# Designing a minibinder against YslB

The target is YslB, an uncharacterized protein from Bacillus subtilis.

Target sequence: MKSKFEASIDNLKEIEMNAYAYELIREIVLPDMLGQDYSSMMYWAGKHLARKFPLESWEEFPAFFEEAGWGTLTNVSAKKQELEFELEGPIISNRLKHQKEPCFQLEAGFIAEQIQLMNDQIAESYEQVKKRADKVVLTVKWDMKDPV

Starting binder sequence: GPRVHSPAELRALYPEIRRDFENADPSETLSQTIRRIVDRSVARGFAKDDIYEIIVEALFDLN

All structures and binding effects described here are computed predictions, not measurements.

## Trial 1

What does E53Q/I55Y/V56Q do to the binder's third helix, where Glu53 touches target Trp44, Ile55 touches target Met41 and Val56 touches both?

It is predicted to be severely damaging, so the starting binder remains the working design. No reliable binding arrangement emerges. Added bulk and polarity may disrupt the hydrophobic packing, though no single replacement can be blamed.

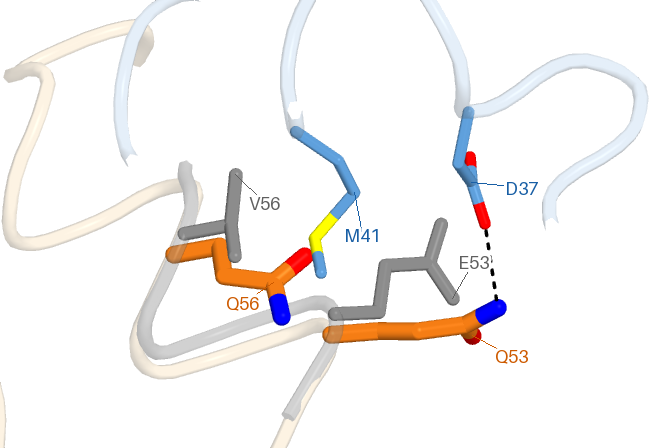
V56Q and E53Q near target Asp37 and Met41, with the old binder laid onto the new pose, old side chains gray, new ones orange and target residues blue. In every panel, a dashed line is a polar contact in that particular model; the text follows the consensus of the predictions, so the two can differ.

## Trial 2

Binder Leu30 touches target Met33, Arg35 meets target Gln36 and forms a salt bridge with Asp37, and binder Asp49 grazes target Trp44. How does L30F/R35Q/D49Y fare?

It comes out behind in the prediction and is dropped. Phe30 reaches target Met33 and Leu34, Gln35 hydrogen-bonds to target Gln36, and Tyr49 hydrogen-bonds to target Trp44, Lys47 and Glu124. These additions may fail to repay the lost salt bridge.

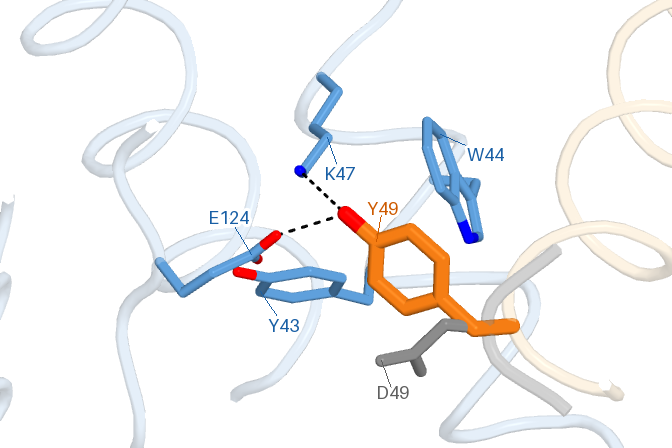
D49Y with target Tyr43, Trp44, Lys47 and Glu124.

## Trial 3

In the binder's second helix, Ser31 rests against target Leu34 and shares a backbone hydrogen bond with target Met33. What follows from S31Y?

A large predicted loss follows, and serine stays. The binder can no longer be placed with confidence, perhaps because the backbones approach too closely here to admit an aromatic ring.

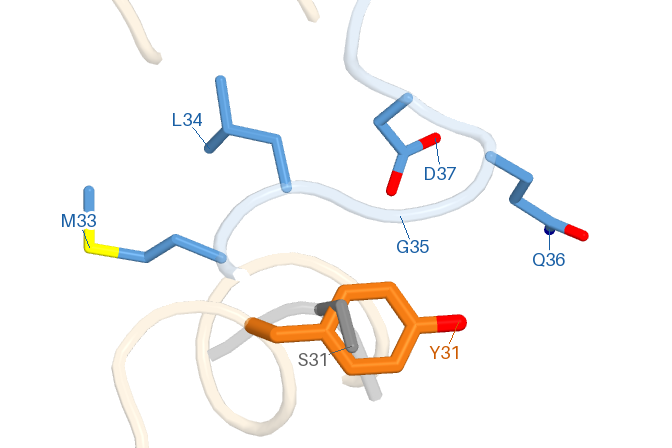
S31Y with target Met33, Leu34, Gly35, Gln36 and Asp37.

## Trial 4

What about A24R/S31A/I55M, which alters that same serine, the binder's Ile55 against target Met41, and a loop alanine without steady target contact?

The modelled interface improves, and this becomes the working design. Ala31 keeps the backbone bond to target Met33 and the packing against Leu34, Met55 still meets target Met41, and Arg24 finds no lasting partner. A better nonpolar fit at position 31 or 55 is plausible, but the unchanged contacts do not settle it.

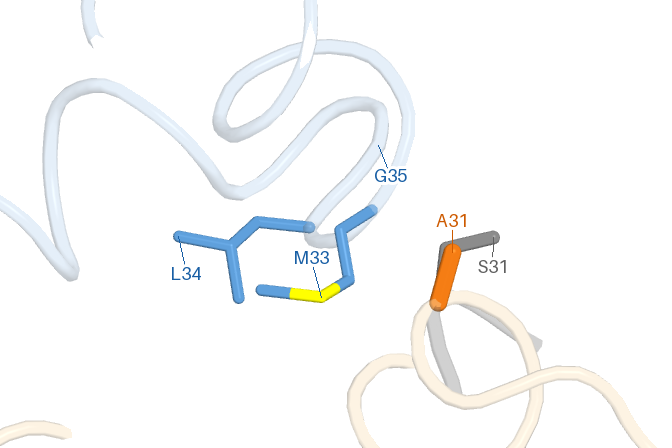
S31A with target Met33, Leu34 and Gly35.

## Trial 5

Does P15A/F46Y matter, given that neither Pro15 in the binder's first helix nor Phe46 in a loop steadily touches the target?

It is predicted to be slightly advantageous, and both replacements are kept. Neither new residue engages the target, and binder Tyr52 loses its packing against target Trp44, so contacts do not explain the gain. Removing proline might steady the helix.

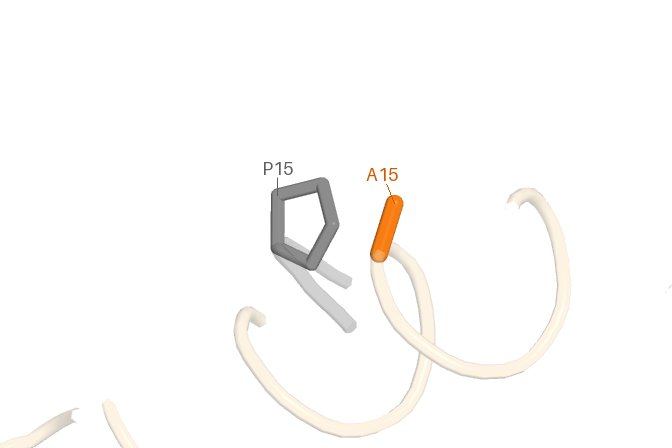
P15A, with no target residue close enough to draw.

## Trial 6

Binder Ala12, also in the first helix, has no regular target partner. What does A12E change?

The prediction is essentially level, so alanine stays. Glu12 makes no steady contact either, which may explain the tolerance. Elsewhere, binder Tyr52 and Phe60 pick up target Trp44 and Ala45, respectively, without evident benefit.

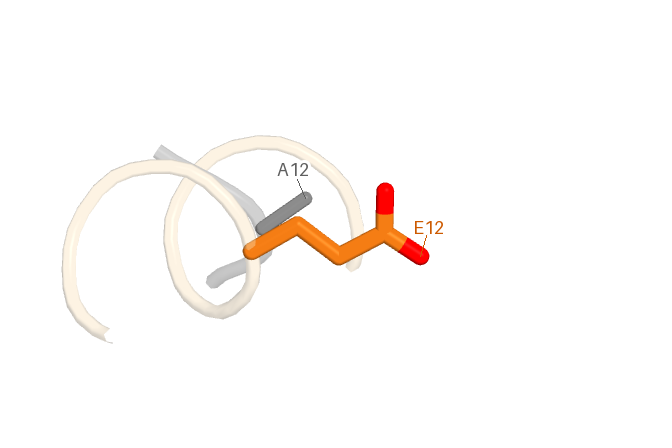
A12E, with no target residue within drawing range.

## Trial 7

Binder Tyr52 hydrogen-bonds to target Asp37 and lies against Ser40 and Met41, while binder Glu57 forms a salt bridge with target Arg51. What happens with Y52L/E57Y?

The modelled interface deteriorates sharply, and the pair is discarded. No dependable pose remains. Leucine lacks both tyrosine's ring and its hydroxyl, a likely cause, although Tyr57 could contribute.

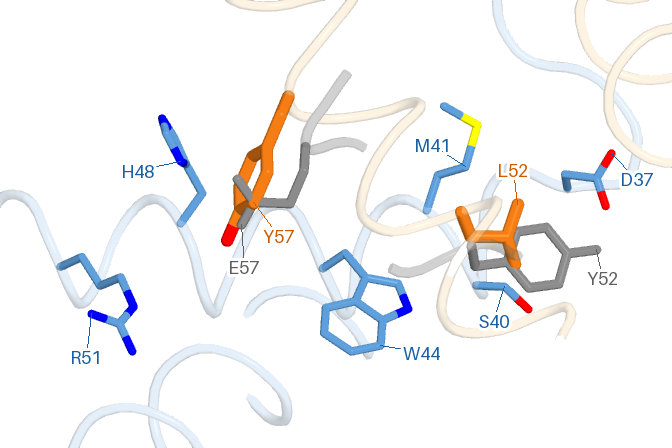
Y52L/E57Y with target Asp37, Ser40, Met41, Trp44, His48 and Arg51.

## Trial 8

How does the binder take Y52N/V56Q/F60H, which replaces that tyrosine, the valine against target Met41 and Trp44, and the phenylalanine against target His48?

It comes out far behind in the prediction, and the working design stands. Its placement on the target becomes uncertain. Together, these polar side chains probably strip the third helix of too much packing surface.

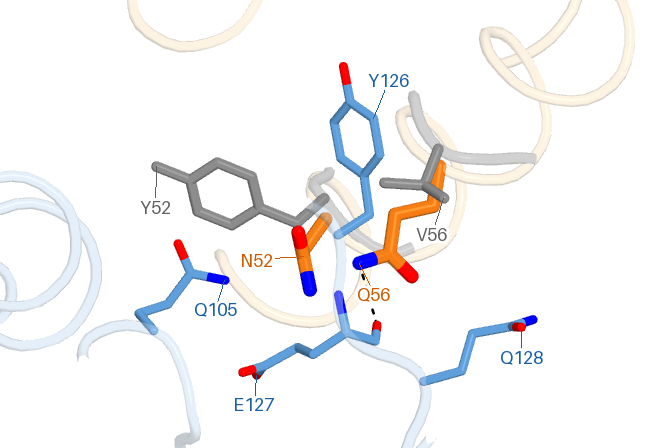
V56Q and Y52N, with the old binder laid onto the new pose, near target Gln105, Tyr126, Glu127 and Gln128.

## Trial 9

Binder Leu30 touches target Met33, Ile34 sits among target Leu34, Asp37 and Met41, and Val56 spans target Met41 and Trp44. What does L30W/I34N/V56L bring?

It brings a large predicted loss and is set aside. Trp30 still meets Met33, but Asn34 and Leu56 retain only Met41. Poorer hydrophobic packing at these two positions is a plausible cause, even though binder Asp49 and Tyr52 now lean on target Trp44.

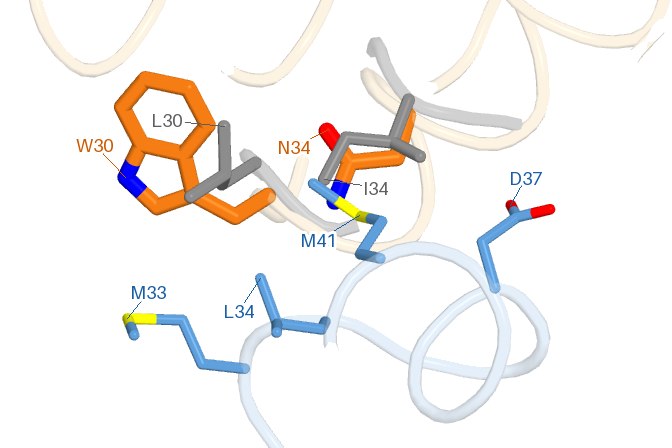
I34N and L30W with target Met33, Leu34, Asp37 and Met41.

## Trial 10

What is the effect of D49G, where the binder's third-helix aspartate only brushes target Trp44?

It is predicted to be tolerated, with no gain, and is not adopted. Glycine makes similarly faint contact, suggesting that the aspartate side chain contributes little.

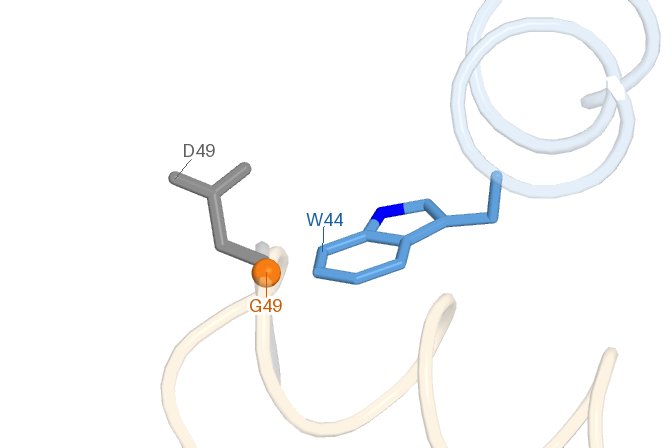
D49G beside target Trp44.

## Trial 11

And H5R/D49G/M55L, which also changes binder His5, a loop residue without steady target contact, and Met55, which lies against target Met41?

The modelled interface holds about level, and the working design is unchanged. Arg5 stays unengaged, Gly49 skims target Trp44, and Leu55 preserves the Met41 contact. Position 55 seems to accept more than one nonaromatic hydrophobic side chain.

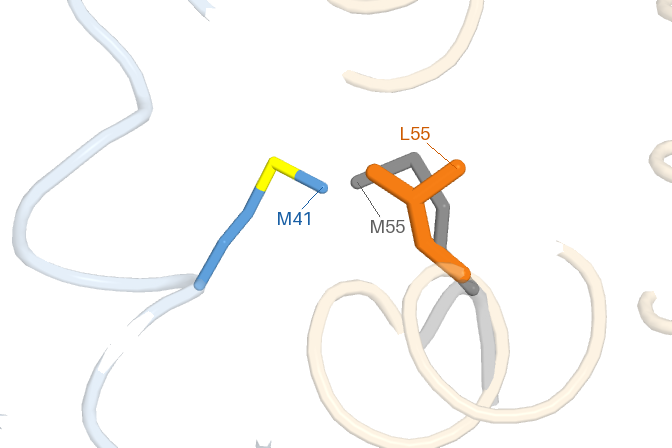
M55L beside target Met41.

## Trial 12

Asn23 in the binder's first helix and Thr33 in its second both lack lasting target contacts. How does N23Q/T33L compare?

It roughly ties in the prediction and is not kept. Both new side chains remain outside the interface, probably explaining the tie, although binder Tyr52 regains target Trp44.

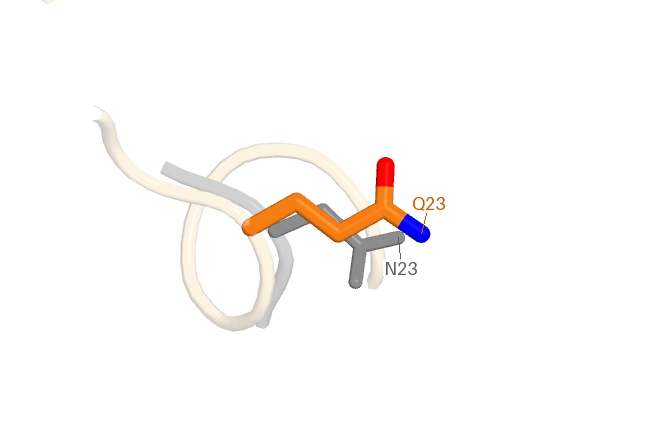
N23Q, with no target residue near enough to show.

## Trial 13

What if the pair is N23Q/T29S, involving a binder loop threonine that likewise has no steady partner on the target?

Predicted binding hardly moves, and neither replacement is carried forward. Gln23 and Ser29 form no persistent contacts, so these conservative changes probably leave the binding face alone.

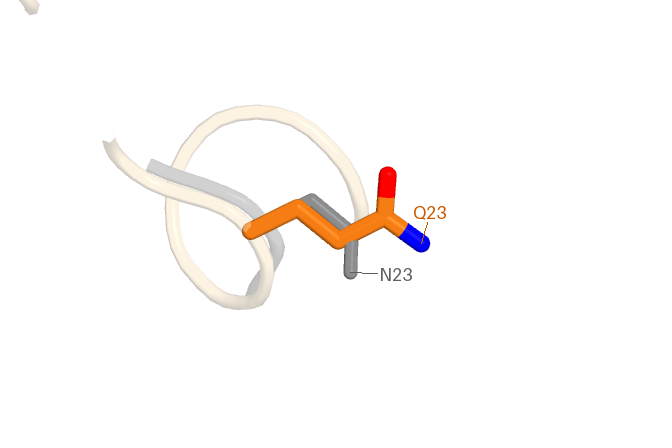
N23Q, with no target residue close enough to appear.

## Trial 14

Binder Leu30 meets target Met33, Glu57 pairs with target Arg51, and Leu59 grazes target Met41. Where does L30W/E57W/L59I land?

It lands slightly behind in the prediction and is dropped. Trp30 and Ile59 keep the old contacts, while Trp57 trades the salt bridge for packing against target His48. Packing on target Trp44 and Ala45 grows elsewhere, so the contacts give no clear cause. The mild result suggests that L30W alone does not explain trial 9.

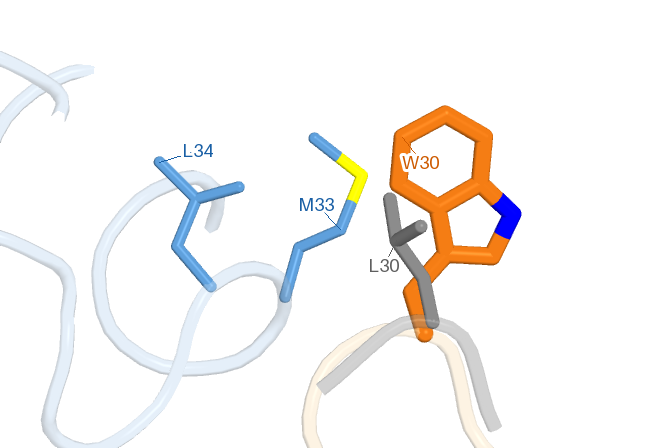
L30W with target Met33 and Leu34.

## Trial 15

What does E57K do by reversing the binder's charge in the salt bridge with target Arg51?

The reversal is predicted to be tolerated but offers no advantage, so glutamate stays. Lys57 has no steady target contact. The bridge apparently adds little, and a flexible lysine may simply turn away from the arginine.

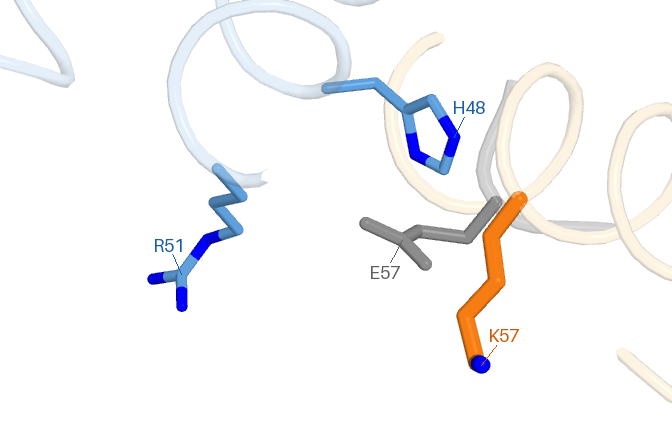
E57K with target His48 and Arg51.

## Trial 16

What about E57D, which keeps the charge facing target Arg51 but shortens the binder's side chain?

This is predicted to be advantageous and joins the working design. Asp57 gives up the salt bridge and hydrogen-bonds to target His48. The shorter, less flexible side chain may hold its carboxylate at a suitable distance from the histidine, making a bond not seen with glutamate, lysine or tryptophan.

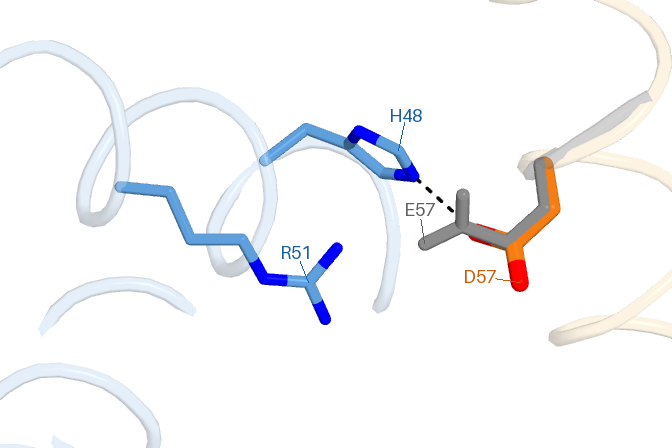
E57D with target His48 and Arg51.

## Trial 17

Binder Arg24 sits in a loop with no consistent target contact. What happens when R24A restores the starting residue?

The prediction stays about the same, and arginine is retained. Alanine is equally unengaged, which suggests that the gain in trial 4 comes from S31A, I55M or both.

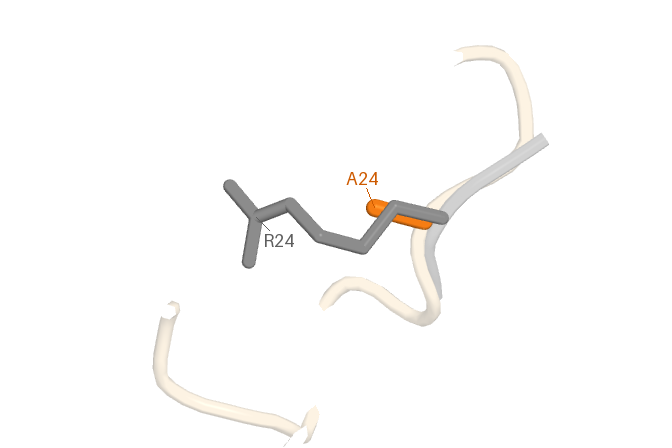
R24A, with no target residue near enough to draw.

## Trial 18

Binder Leu30 covers target Met33, Glu53 lies along target Trp44, and Phe60 rests on target Ala45 and His48. How does L30K/E53D/F60N turn out?

The modelled interface deteriorates greatly, and the replacements are rejected. No convincing bound arrangement is found. Losing hydrophobic side chains at both ends of the binding face may be responsible, though shortening Glu53 could also matter.

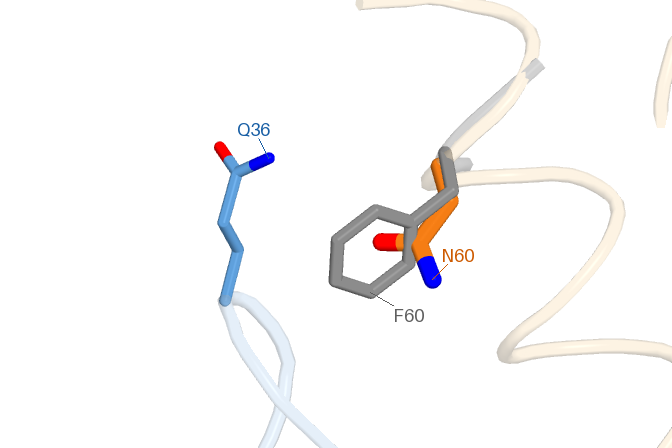
F60N, with the old binder laid onto the new pose, near target Gln36.

## What does YslB want from a binder?

The best design overall is the one from trial 16, carrying P15A/A24R/S31A/F46Y/I55M/E57D. It comes out far ahead of the start in the prediction, with an interface modelled at moderate confidence.

Final binder sequence: GPRVHSPAELRALYAEIRRDFENRDPSETLAQTIRRIVDRSVARGYAKDDIYEIMVDALFDLN

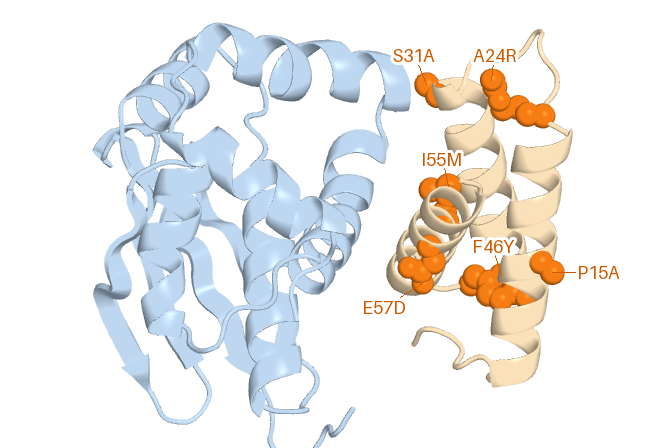
The whole final complex, with the target pale blue, the binder pale orange and side chains that differ from the start as orange spheres.

The predictions favor a largely hydrophobic face on the binder's second and third helices. Ile34, Tyr52, Val56 and methionine or leucine at position 55 surround target Met41, while Glu53 and Val56 meet target Trp44. Leu30 covers target Met33 at one end, and Phe60 covers target Ala45 and His48 at the other. Support for these residues comes from their contacts and from combined replacements, so their individual importance is uncertain.

The predictions also favor a small residue at binder position 31, where the backbones meet, and aspartate at 57 for a hydrogen bond to target His48. Binder Arg35 and Tyr52 appear worth keeping as partners for target Asp37.

They disfavor a bulky ring at position 31 and combinations that remove Tyr52 or put polar side chains at 34, 56 or 60. Replacements away from the interface do little, and extra contacts alone do not ensure better predicted binding.